Target, a phage head-tail adapter protein from Paenibacillus: MLHFMQQSCTIRRLKVTWDEYNSPTSEEWITLGKVRSRWRRKQFQALGPDANGAKHQVRERYRLYLPLWADIQAGDLVYAQHDPEPFEVSASCRIGTSHKEVEVERVRSL

Starting nanobody, numbered sequentially along its chain: QVQLVESGGGLVQAGGSLRLSCVVSGSVSNIIPNGWYRQAPGKQRELVAAIHSTGSTDYVDSVKGRFTISKDNAKKTVYLQMNSLKPEDTADYFCNLHWWEEEVGDVWGQGTQVTVSS

Modelled complex:
């Protein structure tokens, strides 16, 4: 099963540092690692022009298949190989017999 | 070399509890097992629970709320606390150590049998 995961992706997570008063003092995106993955498109939806009217935007949603051992959760950012614009992981992770599944999405300009 | 040794299996009545332990032995000083899997006869091995270096945990749906994975870094040990056991939990339980980052590798223990009678 893992050999069907031919695309690499990078997973990043927001780490918040708190002071002794439970107030956030810093926020930092930490790279958790790079893993093999399989991407299956769920949606590619045109949304029309952005707020400035300059470019059309699209919503892209994918189901992402990952190894069982991958550390991934809702709110993480996932960077497809060769693509600097990340996807965000939605709220659920399904754990199957041989792999994990998450859904990821982004809105980007064309 | 790295070896994983499971313990704590046995026969227990439905509704009972068991605590599995898995300790790392060998020359590697900072490696801690990070997953529990199980395999019933004639079935594929399935993930039960994982604990990541970040502290995040994963559980298969059938054990959520009943099983708890934890670790003790000083003892190089991972635990699986199994409460409210059901006959369906009967299986051979294996601990696992894998590197998640760029290189994929894993080590498995030899397993400990859990049998839940009704």
């Amino acid at each position: 099963m893992l050999h069907f995961m031919q695309q690499s992706c990078t997973i990043r997570r927001l780490k918040v540092t708190w002071d002794e008063y439970n107030s956030p003092t810093s926020e930092e995106w930490i790279t958790l690692g790079k893993v093999r993955s399989r991407w299956r498109r769920k949606q590619f939806q045109a949304l029309g022009p952005d707020a400035n009217g300059a470019k059309h935007q699209v919503r892209e949603r994918y189901r992402l298949y990952l190894p069982l051992w991958a550390d991934i959760q809702a709110g993480d950012l996932v960077y497809a190989q060769h693509d600097p614009e990340p996807f965000e992981v939605s709220a659920s992770c399904r754990i199957g017999t041989s792999h994990k599944e998450v859904e990821v999405e982004r809105v980007r300009s064309l | 070399q790295v070896q994983l040794v499971e313990s704590g299996g046995g026969l227990v009545q439905a509704g009972g509890s068991l605590r599995l332990s898995c300790v790392v032995s060998g020359s590697v000083s900072n490696i801690i097992p990070n997953g529990w899997y199980r395999q019933a006869p004639g079935k594929q091995r399935e993930l039960v629970a994982a604990i990541h270096s970040t502290g995040s945990t994963d559980y298969v749906d059938s054990v959520k709320g009943r099983f708890t994975i934890s670790k003790d870094n000083a003892k190089k040990t991972v635990y699986l606390q199994m409460n409210s056991l059901k006959p369906e939990d009967t299986a051979d339980y294996f601990c696992n150590l894998h590197w998640w980052e760029e290189e994929v590798g894993d080590v498995w223990g030899q397993g400990t049998q859990v049998t839940v009678s009704s």

All structures and binding outcomes here are a computer model's predictions, not measurements.

## Step 1: H98→M + V104→I

The predicted affinity of H98→M + V104→I shows a large decline from the baseline, the starting nanobody. In CDR3, H98 rests against target W69 and V104 grazes it, but the variant cannot be placed reliably on the target. Losing a ring beside the tryptophan may matter, though either substitution could be responsible.

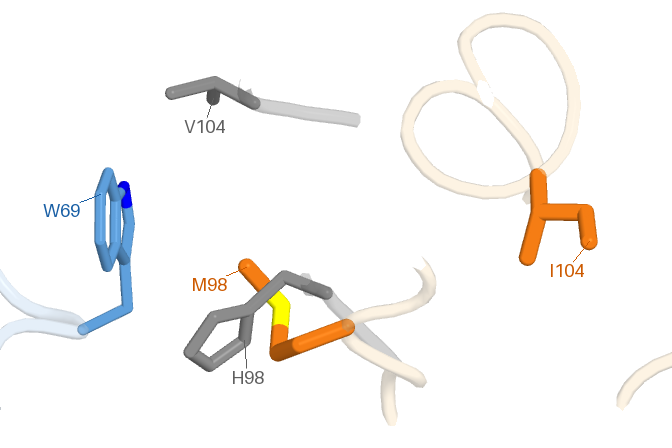
H98→M + V104→I overlaid on the baseline pose near target W69, with old side chains gray, new ones orange and target residues blue. Here and below, any dashes link polar atoms that lie close in one sampled model; the description keeps to bonds found in a majority of the models.

## Step 2: H52→N + T54→S

H52→N + T54→S is flagged for a large predicted affinity loss. Both CDR2 residues meet target D71, H52 by packing and T54 by a hydrogen bond. The smaller replacements yield no dependable complex, suggesting that polarity alone is not enough at one or both positions.

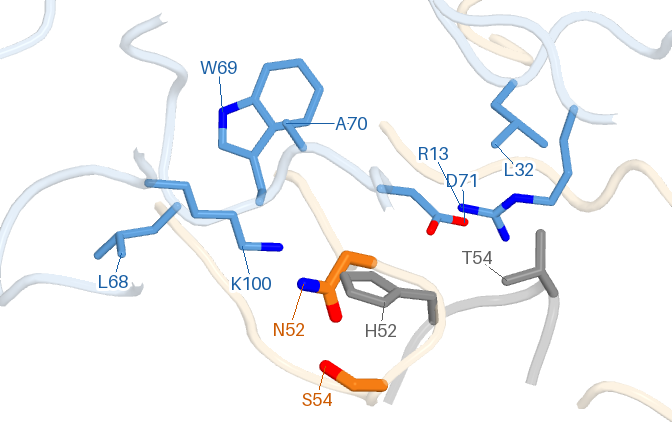
H52→N + T54→S near target R13, W69 and D71.

## Step 3: S56→R

Once S56→R is introduced, the nanobody is predicted to bind far more weakly. S56 in CDR2 hydrogen-bonds to target R13, and arginine would replace that small hydroxyl with a bulky group of the same charge as R13. No clear binding mode emerges, so repulsion is only a possible cause.

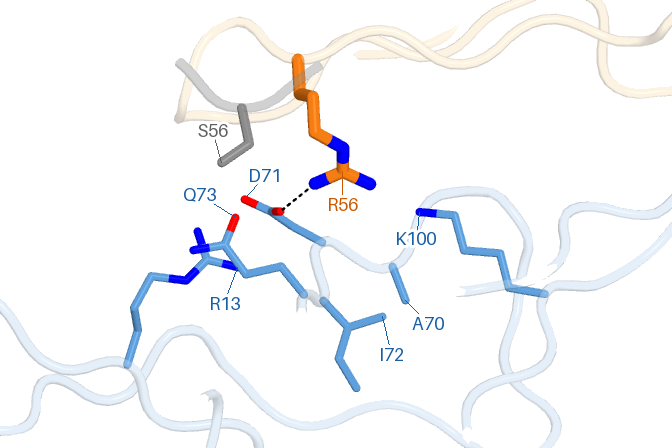
S56→R near target R13, D71 and K100.

## Step 4: W100→P

For W100→P, modelled affinity improves on the baseline. W100 in CDR3 lies against target I11, L32, G33, V35, W69, A70 and D71 and hydrogen-bonds to the L32 backbone, whereas proline only brushes W69. These contacts do not explain the gain, although proline may favor a useful loop shape. The variant becomes the baseline.

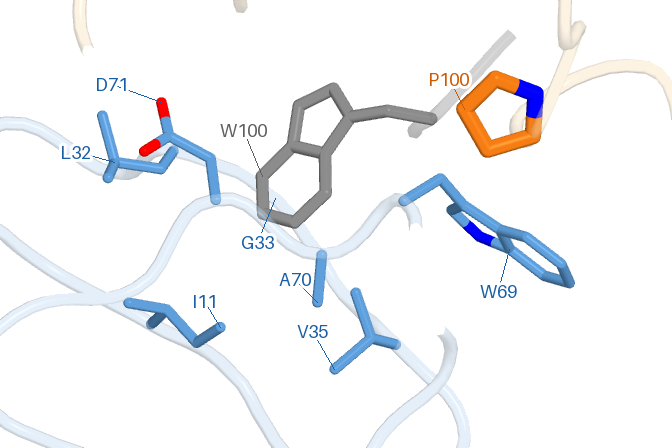
W100→P near target L32, G33, W69 and D71.

## Step 5: S56→R

With P100 in place, S56→R registers a predicted affinity loss. Arginine gives up the serine's hydrogen bond to target R13, but forms a salt bridge with D71, bonds to the I72 backbone and leans on Q73. It also sits near the positive target residues R13 and K100, a cost that may outweigh those contacts in this background.

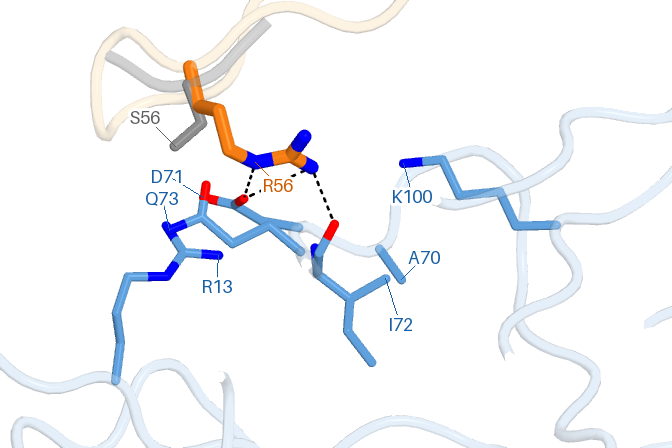
S56→R near target R13, D71, I72 and Q73.

## Step 6: Y59→E + P100→L

Introducing Y59→E + P100→L gives a much weaker predicted binder. Y59 in CDR2 only skims target I95, as P100 does W69, yet the variant has no reliable placement. Such faint contacts explain little, and the effect could arise within the nanobody from either substitution.

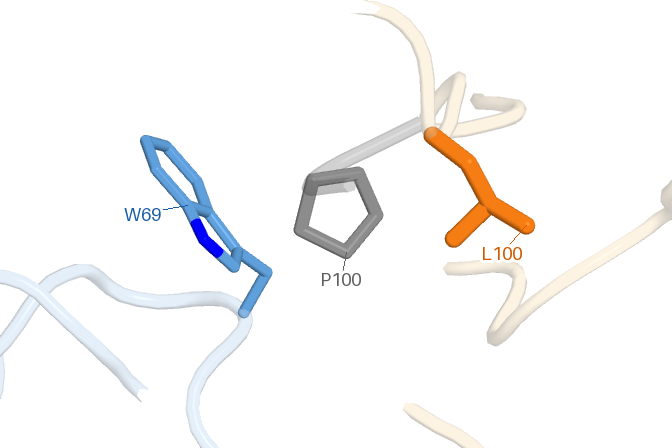
P100→L overlaid on the baseline pose near target W69.

## Step 7: H52→F

The computed affinity of H52→F is an improvement over the baseline. Histidine packs against target D71 alone, while phenylalanine also reaches W69 and A70. The larger, nonpolar ring probably covers this stretch of target loop more fully. F52 is carried forward.

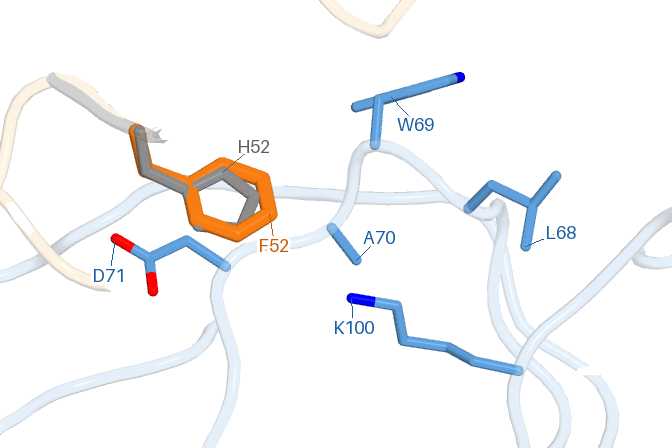
H52→F near target W69, A70 and D71.

## Step 8: S56→R

Alongside F52, S56→R registers essentially no change in predicted affinity. Arginine again trades the bond to target R13 for contacts with D71, I72 and Q73, close to two positive charges. Binder T54 also loses a hydrogen bond to R13. Gains and costs appear to cancel, and the baseline keeps S56.

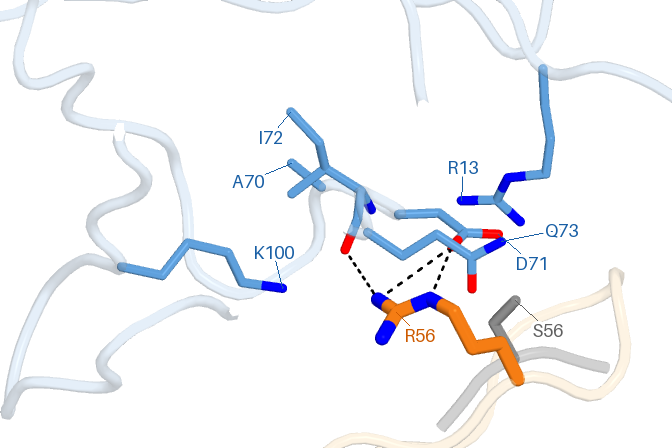
S56→R near target R13, D71, Q73 and K100.

## Step 9: F52→H + E101→A

Once F52→H + E101→A is introduced, predicted binding becomes far weaker. Position 52 again touches only target D71, and the nanobody shifts, losing the T54 bond to target R13 and the packing of D58 on target I95. Undoing step 7 probably accounts for part of the decline. E101→A in CDR3 may add to it, although neither side chain there holds a steady target contact.

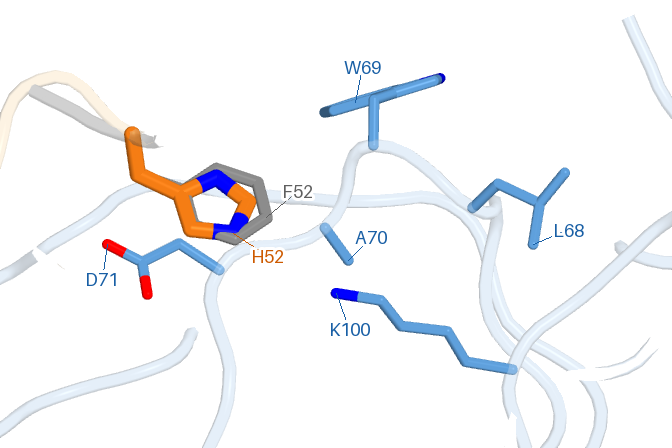
F52→H near target W69, A70 and D71.

## Step 10: F52→L

For F52→L, predicted affinity falls far below the baseline. The phenylalanine spans target W69, A70 and D71, whereas the leucine variant settles into no convincing complex. Since leucine is also hydrophobic, the site seems to favor the shape of a flat ring.

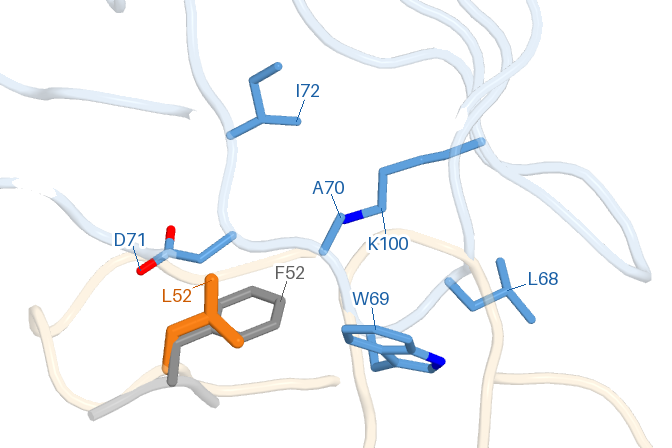
F52→L overlaid on the baseline pose near target W69, A70 and D71.

## Step 11: T54→I

T54→I is flagged for a large loss of modelled affinity. The threonine hydrogen-bonds to target R13 and D71, while isoleucine, lacking a hydroxyl, packs against target L32 instead. Binder S56 picks up a bond to D71, but this apparently does not compensate for putting a nonpolar group beside two charged residues.

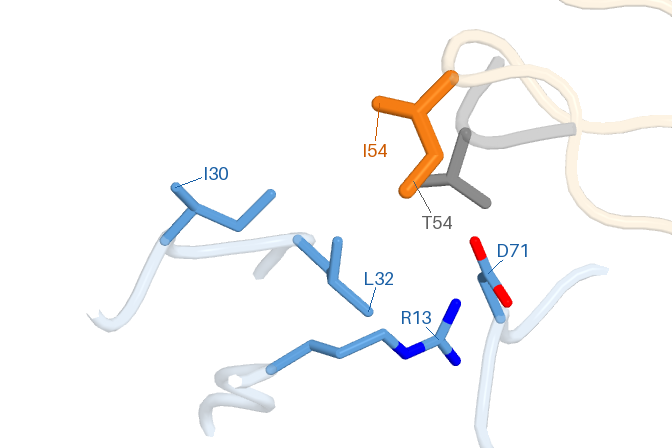
T54→I near target R13, L32 and D71.

## Step 12: E101→Q + E102→Q

With E101→Q + E102→Q, the nanobody is expected to bind much more weakly. E101 has no persistent target contact and E102 only grazes target K34, yet neutralizing both leaves the binding mode unresolved. Their negative charge may attract the lysine from a distance, but direct contacts do not account for the result.

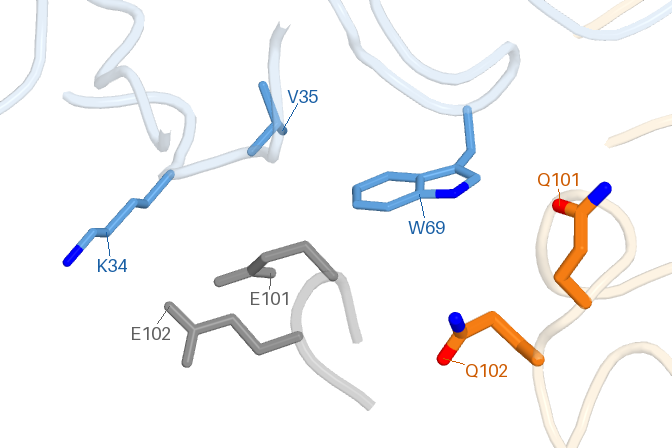
E101→Q + E102→Q overlaid on the baseline pose near target K34 and W69.

## Step 13: P33→S + S56→R

The predicted affinity of P33→S + S56→R rises above the baseline. R56 makes its familiar contacts with target D71, I72 and Q73, still near R13 and K100. In CDR1, P33 has no steady contact, but serine lightly touches target W69, and neighboring binder I32 now packs against W69 and D71.

Because S56→R alone is neutral on this same baseline in step 8, the serine appears to make the difference, perhaps by letting CDR1 relax toward the target. Both substitutions are kept.

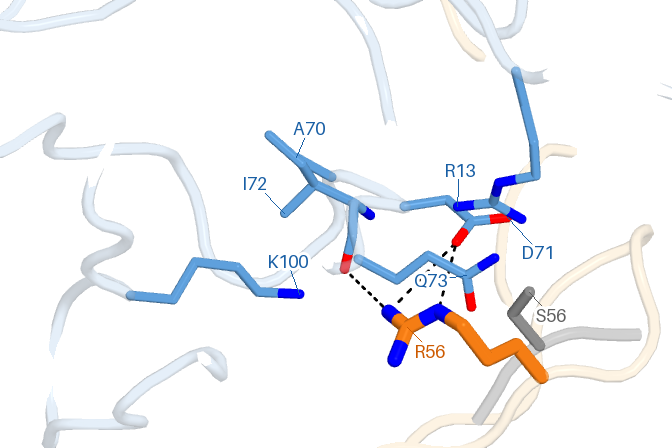
S56→R near target R13, D71, I72 and Q73.

## Step 14: F52→R + H98→I

F52→R + H98→I registers a large predicted affinity loss. It removes the ring covering target W69, A70 and D71, along with H98, which by now both packs against W69 and hydrogen-bonds to it. No trustworthy complex results. Either lost ring could explain this, and the effects cannot be separated.

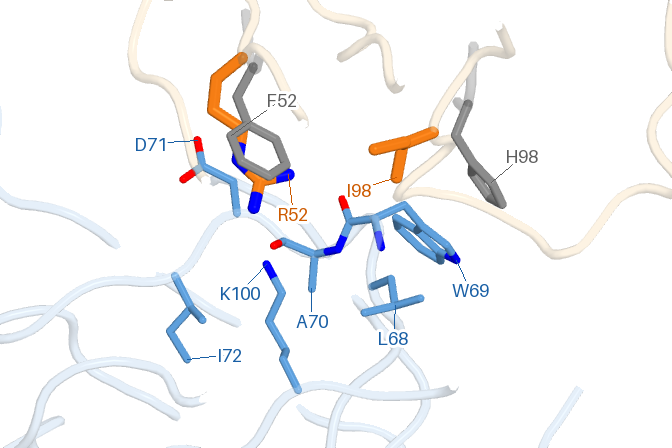
F52→R + H98→I overlaid on the baseline pose near target W69, A70 and D71.

## Step 15: N34→L + P100→R

Once N34→L + P100→R is introduced, the nanobody becomes a tighter predicted binder. P100 only brushes target L32, K34 and W69, whereas arginine lies against target G33 and hydrogen-bonds to the K34 backbone. Binder V104 gains packing on W69, while three contacts lapse: I32 with target D71, T54 with R13, and the H98 hydrogen bond to W69.

Position 34 in CDR1 has no steady target contact before or after. The new backbone bond is a plausible source of the gain, but leucine could help from within the nanobody. The pair enters the baseline together.

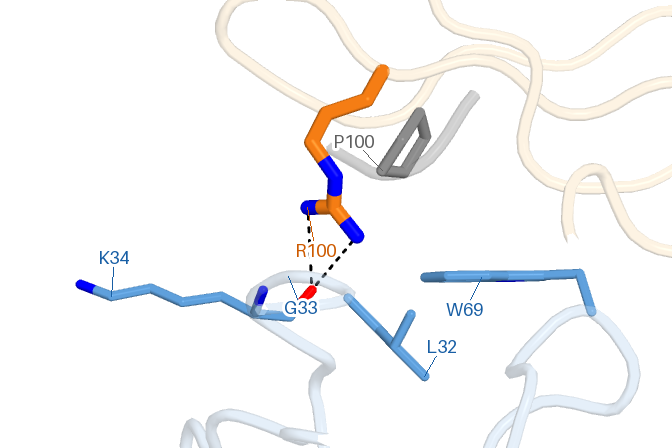
P100→R near target L32, G33, K34 and W69.

## Step 16: S33→I + T54→I

For S33→I + T54→I, computed affinity declines sharply from the baseline. S33 skims target W69 and T54 hydrogen-bonds to D71, but the variant cannot be positioned with confidence. Step 11 suggests that losing the T54 hydroxyl could suffice, leaving the effect of I33 unknown.

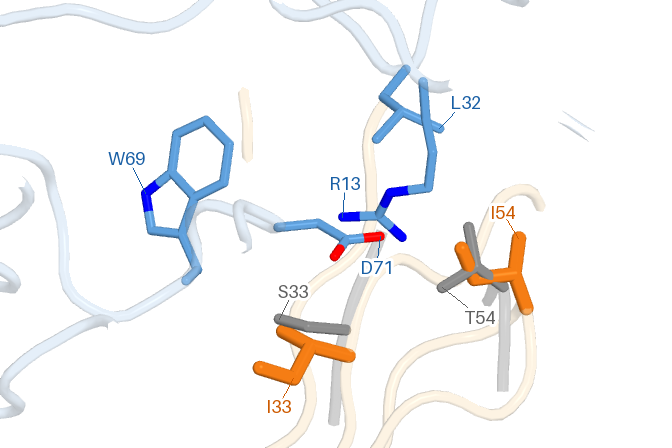
S33→I + T54→I near target R13, L32, W69 and D71.

## Step 17: D58→N + Y59→T

D58→N + Y59→T is flagged for a steep predicted affinity loss. D58 in CDR2 forms a salt bridge with target K100 and packs against I95, which Y59 touches lightly. No reliable complex remains. Neutral asparagine cannot preserve the salt bridge, although the tyrosine may also matter, since it is replaced in the step 6 decline too.

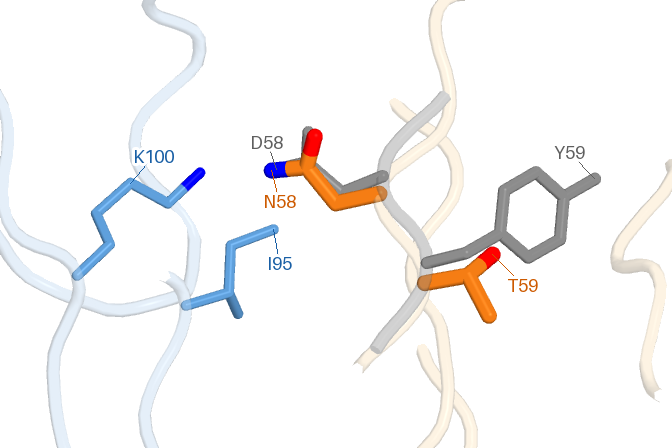
D58→N + Y59→T near target I95 and K100.

## Step 18: F52→V

Introducing F52→V makes the nanobody a far weaker predicted binder. Valine retains contact with target D71 but loses W69 and A70, and T54 loses its bond to D71. Binder S33 gains packing on W69, while S53 and H98 gain hydrogen bonds to D71 and W69, respectively. These apparently cannot replace the coverage of the aromatic ring.

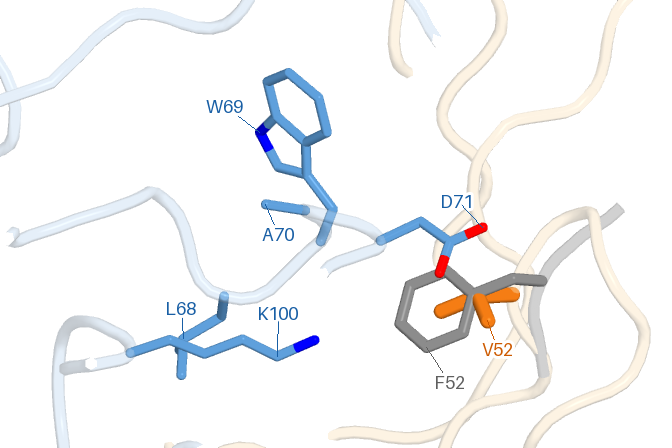
F52→V near target W69, A70 and D71.

## What the predictions favor

The best design comes from step 15 and differs from the start by P33→S + N34→L + H52→F + S56→R + W100→R. It has a confidently modelled interface and far stronger predicted binding than the starting nanobody.

Final sequence: QVQLVESGGGLVQAGGSLRLSCVVSGSVSNIISLGWYRQAPGKQRELVAAIFSTGRTDYVDSVKGRFTISKDNAKKTVYLQMNSLKPEDTADYFCNLHWREEEVGDVWGQGTQVTVSS

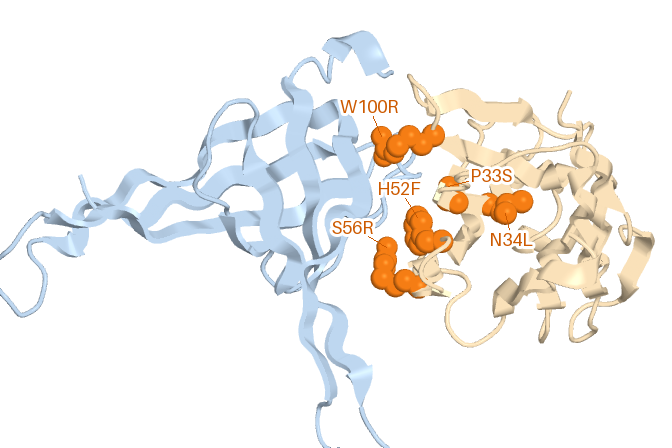
The final complex, with the target pale blue, the nanobody pale orange and side chains that differ from the start as orange spheres.

The predictions favor a binder built around the target loop from L68 to Q73. Binder position 52 does best with a nonpolar aromatic ring across W69, A70 and D71, while I32, H98 and V104 gather around W69. Position 54 favors threonine, whose hydroxyl bonds to D71. At the margins, binder D58 pairs its negative charge with target K100, and framework residues Q44 and L47 rest on target T97 and L68.

Other preferences depend on context. Arginine at 56 reaches D71 but approaches positive charges, and features in a predicted gain only alongside S33. Binder position 100 does not need a broad aromatic contact: proline improves on tryptophan, and arginine, paired with L34, does better still.

The predictions argue against aliphatic side chains at 52 and isoleucine at 54. They also advise caution in replacing H98, D58, Y59 or the glutamates at 101 and 102, although those losses all come from paired substitutions.